# A nanobody at the pocket of a peptidylprolyl isomerase

The site on this peptidylprolyl isomerase posed a problem of mixed chemistry. It offered a pocket lined with aromatic and aliphatic side chains, bordered by loops carrying amides, exposed backbone groups and an aspartate. A binder had to cover oily surface without stranding the polar groups beside it. All structures and effects described here were predicted, and none came from a binding measurement.

Target sequence: IGFEEDTIAKNRTGTQPTATSNVTVAYKGYFTNGTTFDQSDSAGISFGLNQVIKGWTEGIPHFKTGGSGILLVPSHLGYGNNAMGPIPGGSALIFDVKLISVN

Starting nanobody: EVQLQASGGGLVQAGGSLRLSCAASGRTISNDSVAWFRQAPGKEREFVTAIIASSGYTSYTDSVKGRFTISRDNAKNTVYLEMNSLKPEDTAVYYCATTSSRSFLMLMPANAYEYWGQGTQVTVSS

Numbering is sequential along each chain, not by an antibody scheme. Mutations were always in the binder, and each design was made from the running best and compared with it.

At the start, the binder's CDR3 loop placed Leu105 among the target's Tyr27, Val52, Ile53, Trp56 and Phe95, with backbone hydrogen bonds to Ile53 and Tyr79. CDR2 lay against the target's loop from Ala83 to Pro86.

## CDR3 in and around the pocket

The first design combined Phe104Leu with Met106Gln and was predicted to be advantageous. Leu104 kept the backbone hydrogen bond to the target's Tyr79 and the packing on Pro86 and Ile87, while giving up Phe37, Asp38 and Met84. Gln106 stayed against the target's Phe47 and traded packing on Gln51 for a hydrogen bond to its backbone. Neither mutation could be credited alone, and both entered the running best.

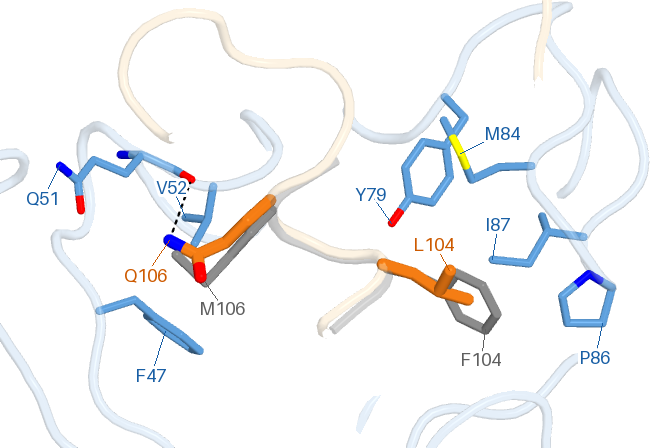
Phe104Leu and Met106Gln near the target's Phe47, Gln51, Tyr79 and Pro86, with old side chains gray, new ones orange and target residues blue. These views use one predicted model apiece and draw its polar contacts as dashes; the discussion ignores those that don't recur across predictions.

Leu104Glu was predicted to be severely damaging. Leucine had rested on the target's Pro86 and Ile87, whereas the glutamate design could not be placed reliably. Burying a carboxylate costs it its surrounding water, and this nonpolar patch probably offered nothing in return.

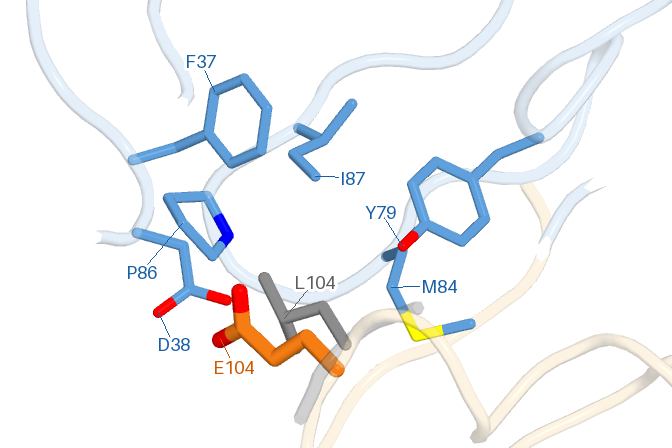
Leu104Glu with the target's Asp38, Tyr79, Pro86 and Ile87.

For Leu107Phe, the predicted effect was highly damaging. Leucine had packed on the target's Met84, but phenylalanine found no lasting partner. The binder shifted, its Tyr57 leaving Gly85 and its Ser59 leaving Ala83 and Met84. The ring may have been too bulky for the original arrangement.

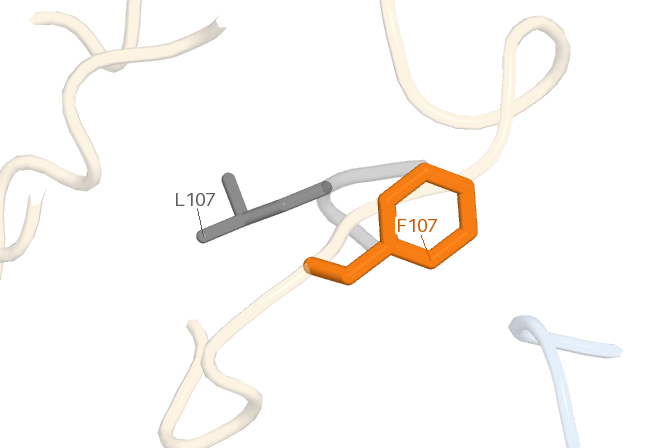
Leu107Phe, with the old binder laid onto the new pose and no target residue close enough to be drawn.

Pro109Asn was predicted to be advantageous and joined the running best. Proline had only packed on the target's Gln51 and Val52. Asparagine kept the Gln51 contact and hydrogen-bonded to the backbone of Asn50 and Val52, plausibly because it has the donors that proline lacks. Elsewhere in the binder, Leu104 gained Met84 and Gln106 rearranged its bond to Gln51, while Ala112 lost its Gln51 contact and Asn111 lost a backbone bond there.

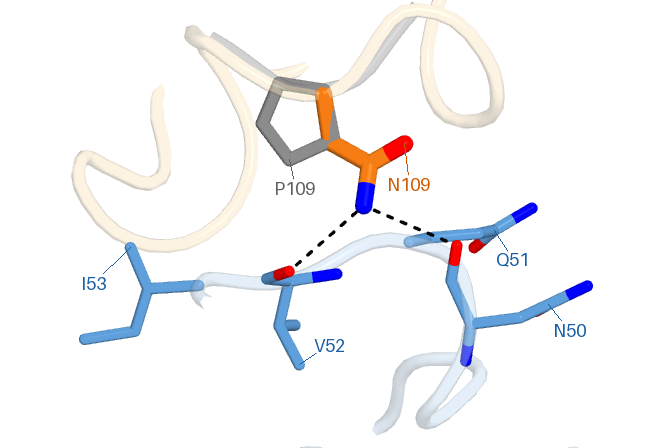
Pro109Asn with the target's Asn50, Gln51 and Val52.

Met108Ile was predicted to be damaging. Methionine had spanned the target's Tyr79, Asn82 and Met84, but the shorter, branched isoleucine touched only Tyr79, suggesting that reach mattered. The binder's Asp62 also lost its backbone bond to Asn82, although Asn111 regained its bond to Gln51.

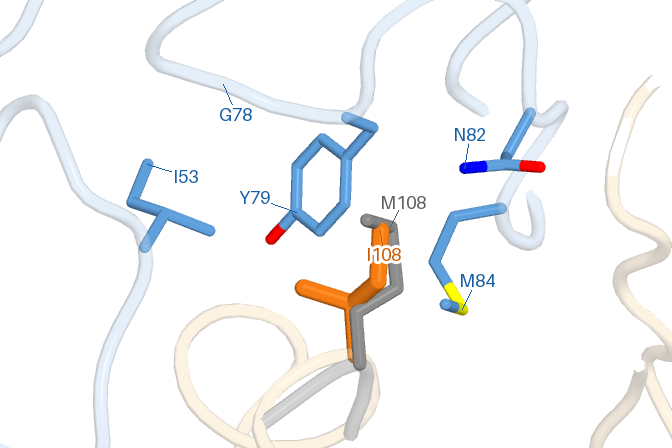
Met108Ile with the target's Tyr79, Asn82 and Met84.

The prediction for Leu104Pro was severely damaging. The backbone bond to the target's Tyr79 survived, but packing on Met84 and Pro86 vanished, and the binder's Leu105 lost Val52. Proline is nonpolar, yet it was probably too short and rigid to replace leucine.

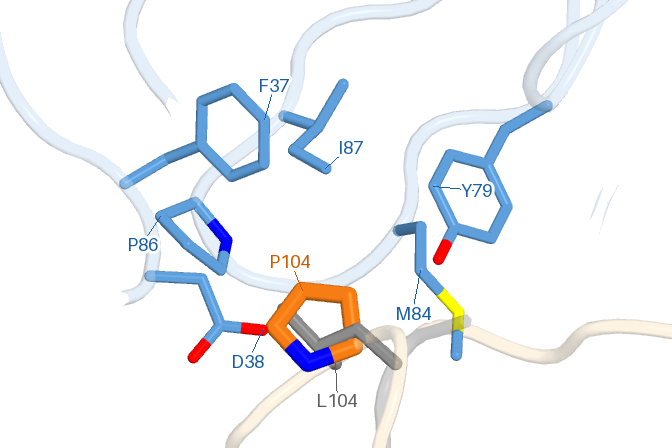
Leu104Pro with the target's Tyr79, Met84 and Pro86.

## CDR2 and the loops around the rim

Together, Tyr57Ser and Met108Arg were predicted to be very damaging. In CDR2, tyrosine had covered the target's Gly85 and Pro86, whereas serine only grazed Gly85. Arg108 packed on Tyr79 and bonded to its backbone but lost methionine's contacts with Asn82 and Met84. Both positions shed packing, so the blame could not be assigned to either.

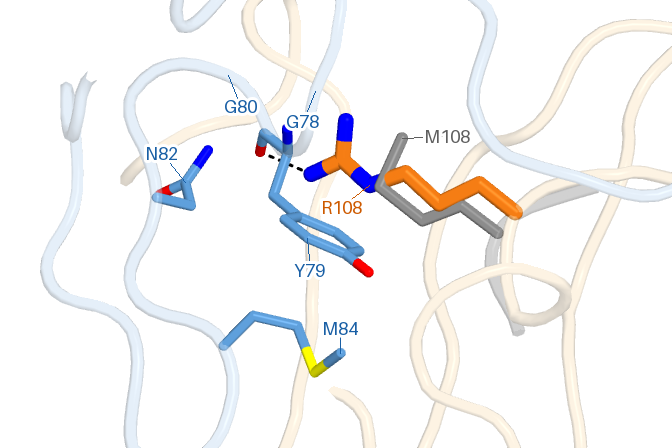
Met108Arg with the target's Tyr79, Asn82 and Met84.

Asn109Ser was predicted to be damaging. Serine kept the packing on the target's Gln51 and the bond to Asn50's backbone, but lost the bond to Val52. Its short side chain apparently could not bridge both sites, and the return of the bond from the binder's Asn111 to Gln51 did not compensate.

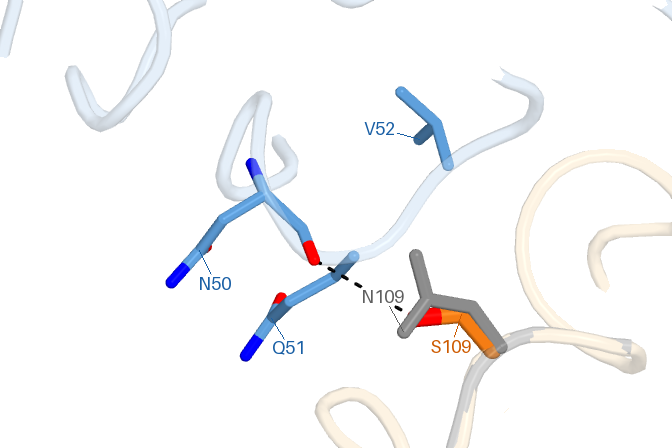
Asn109Ser with the target's Asn50, Gln51 and Val52.

At the same position, Asn109Asp was predicted to be severely damaging. Aspartate still packed on the target's Gln51 but bonded to neither Asn50 nor Val52. It has nearly the shape of asparagine, with a negative charge and no side-chain donor. The series suggested that this stretch of target backbone presented carbonyl oxygens in need of a donor.

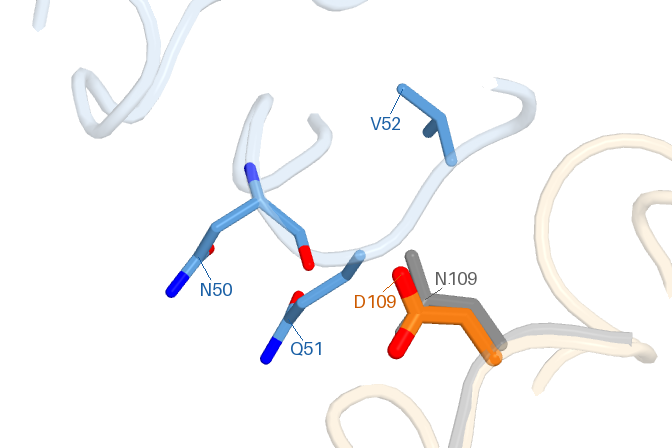
Asn109Asp with the target's Asn50, Gln51 and Val52.

Gln106Trp was predicted to be highly damaging. Tryptophan exchanged glutamine's hydrogen bond to the target's Gln51 for packing on Phe47 and Val52, while the binder's Leu105 lost its own contact with Phe47. The large ring may have crowded its neighbour in the pocket.

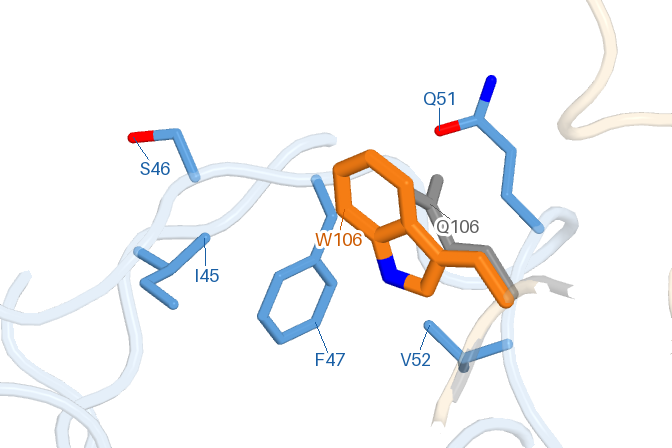
Gln106Trp with the target's Phe47, Gln51 and Val52.

Tyr57Phe was predicted to be tolerated, with no real change, and the running best kept tyrosine. Either ring packed on the target's Gly85 and Pro86, so the hydroxyl seemed to contribute little.

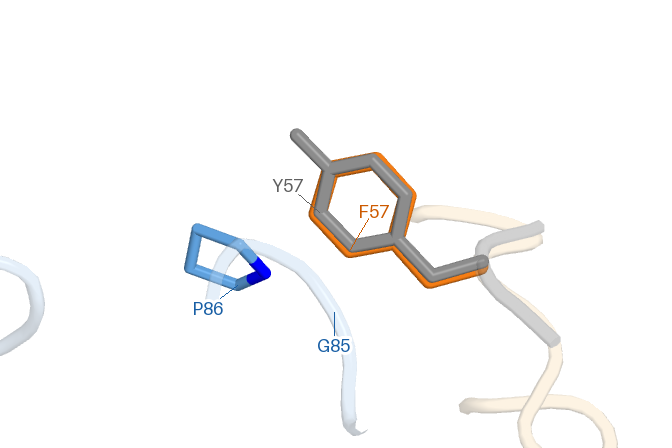
Tyr57Phe with the target's Gly85 and Pro86.

The pairing of Tyr57Val and Leu104Phe was predicted to be tolerated, but offered no gain and was not kept. Val57 lost the target's Pro86 and only brushed Gly85. Phe104 retained leucine's contacts with Tyr79, Met84 and Pro86 and added Asp38 and Gly85. A gain may have offset a loss, or both mutations may have been nearly neutral.

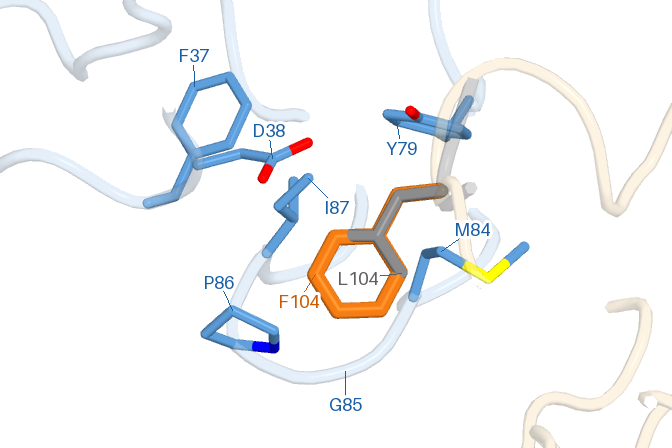
Leu104Phe with the target's Asp38, Tyr79, Met84, Gly85 and Pro86.

## The Asp38 side of the pocket and the Met84 loop

Ser103Trp was predicted to be advantageous and gave a new running best. Serine had by then been making only glancing contact with the target's Phe47. Tryptophan packed on Tyr27, Asp38, Ser40 and Ile45, and the binder's Leu104 picked up Ile87. The broad indole probably suited this partly polar surface because it covered ground that serine had left bare.

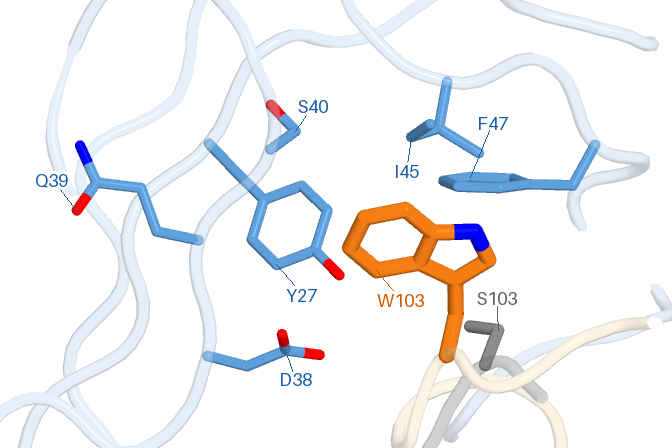
Ser103Trp with the target's Tyr27, Asp38, Ser40 and Ile45.

Combining Leu104Glu with Met108Ile was predicted to be severely damaging. Glu104 kept the target's Tyr79 and Met84 but lost Pro86 and Ile87, and its negative charge lay close to Asp38, where repulsion was likely. Ile108 held Tyr79 but lost Asn82. The binder's Trp103 also let go of Asp38 and Ser40, and a few new contacts from CDR2 and the framework did not rescue the design.

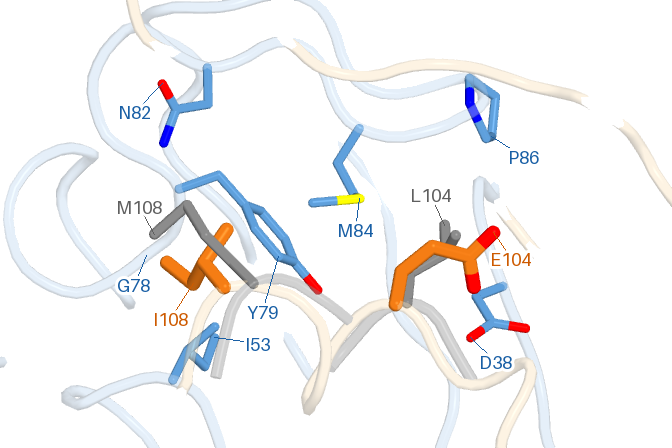
Leu104Glu and Met108Ile with the target's Asp38, Tyr79, Asn82 and Met84.

Leu104Glu alone, now beside Trp103, was again predicted to be highly damaging. Leucine had packed on the target's Met84, Pro86 and Ile87, but no dependable binding arrangement emerged with glutamate. The acid thus needed no second mutation to disrupt the predicted complex.

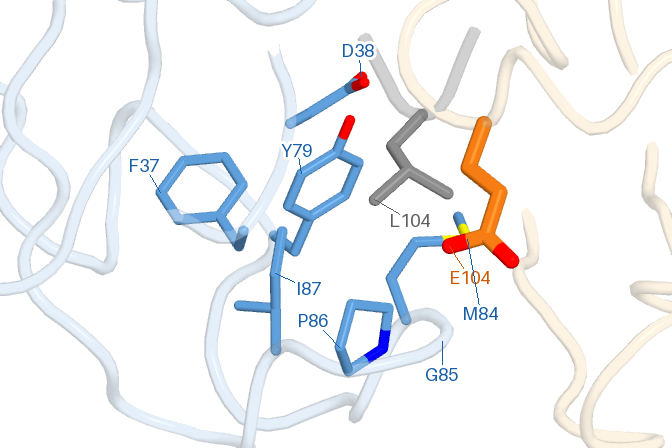
Leu104Glu with the target's Asp38, Met84, Pro86 and Ile87.

Leu104Ile was predicted to be tolerated, scarcely differing from the running best, which kept leucine. Isoleucine retained the bond to the target's Tyr79 and the packing on Met84 and Ile87, although it lost Pro86 and the binder's Leu105 lost Val52. Sufficient nonpolar bulk seemed to matter more than exact shape.

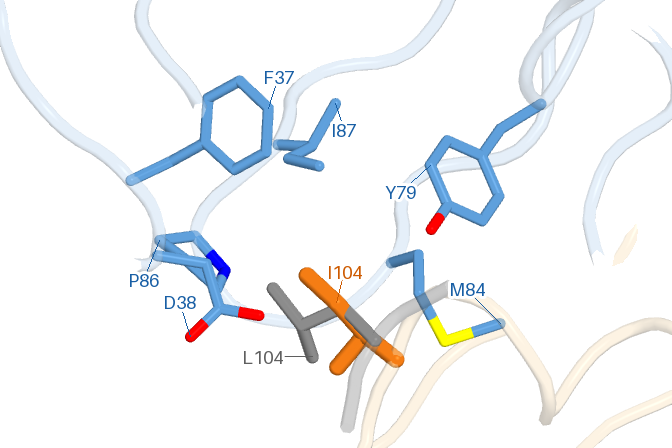
Leu104Ile with the target's Tyr79, Met84, Pro86 and Ile87.

The predictions also had Tyr57Ile as tolerated, without benefit, so it was not adopted. Isoleucine stayed on the target's Gly85 but lost Pro86, implying that an aromatic ring was dispensable here.

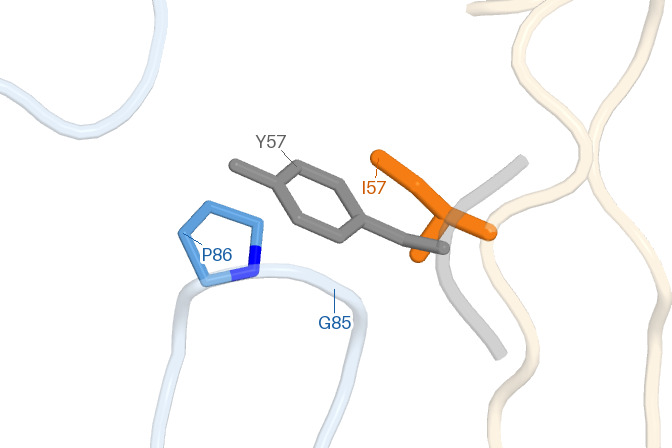
Tyr57Ile with the target's Gly85 and Pro86.

Leu104Glu together with Leu107Met was predicted to be severely damaging. Both leucines had packed on the target's Met84, but the new complex was too uncertain for contacts to be read. Glutamate had already had this effect alone, so the design revealed little about Met107.

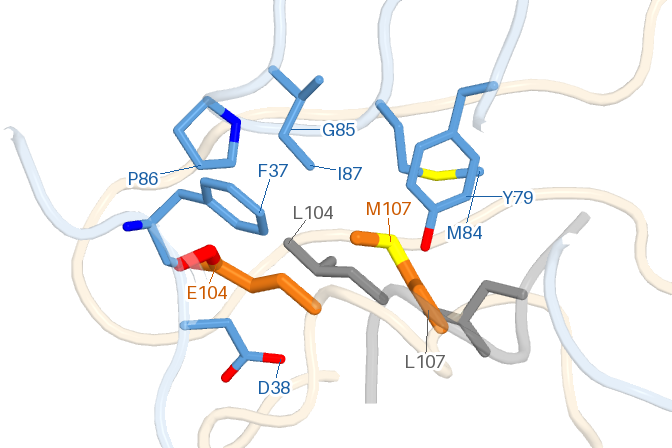
Leu104Glu and Leu107Met with the target's Asp38, Met84, Pro86 and Ile87.

## What this target wants from a binder

The overall best design carried Ser103Trp, Phe104Leu, Met106Gln and Pro109Asn. Its interface was modelled with confidence, and it was predicted to be far better than the starting nanobody.

Final sequence: EVQLQASGGGLVQAGGSLRLSCAASGRTISNDSVAWFRQAPGKEREFVTAIIASSGYTSYTDSVKGRFTISRDNAKNTVYLEMNSLKPEDTAVYYCATTSSRWLLQLMNANAYEYWGQGTQVTVSS

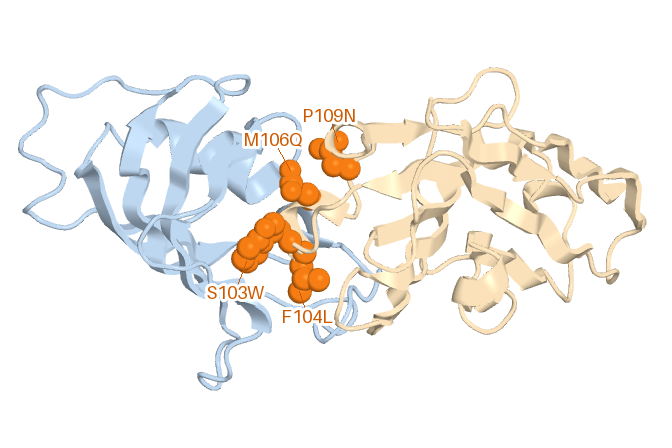
The whole final complex, with the target pale blue, the binder pale orange and side chains that differ from the start as orange spheres.

The predictions favored an interface carried by CDR3 and centred on Leu105 in the aromatic pocket, although that residue was never varied. Beside it, they favored tryptophan at binder position 103 to cover the target's Tyr27, Asp38, Ser40 and Ile45, and a sizeable nonpolar residue such as leucine or isoleucine at 104. At the rim, they favored methionine at 108 for its reach and asparagine at 109 to bond with the backbone of the target's Asn50 and Val52.

The binder's Leu107 lay on Met84, and its unchanged Arg102 formed a salt bridge with Asp38. Gln106 made no steady contact in the final model, leaving its role uncertain, while position 57 accepted tyrosine, phenylalanine or isoleucine.

The predictions disfavored acids at 104 and 109, proline at 104, large rings at 106 and 107, isoleucine at 108 and serine at 109. Overall, they favored added bulk where target surface lay uncovered and a neutral hydrogen-bond donor where its backbone lay exposed.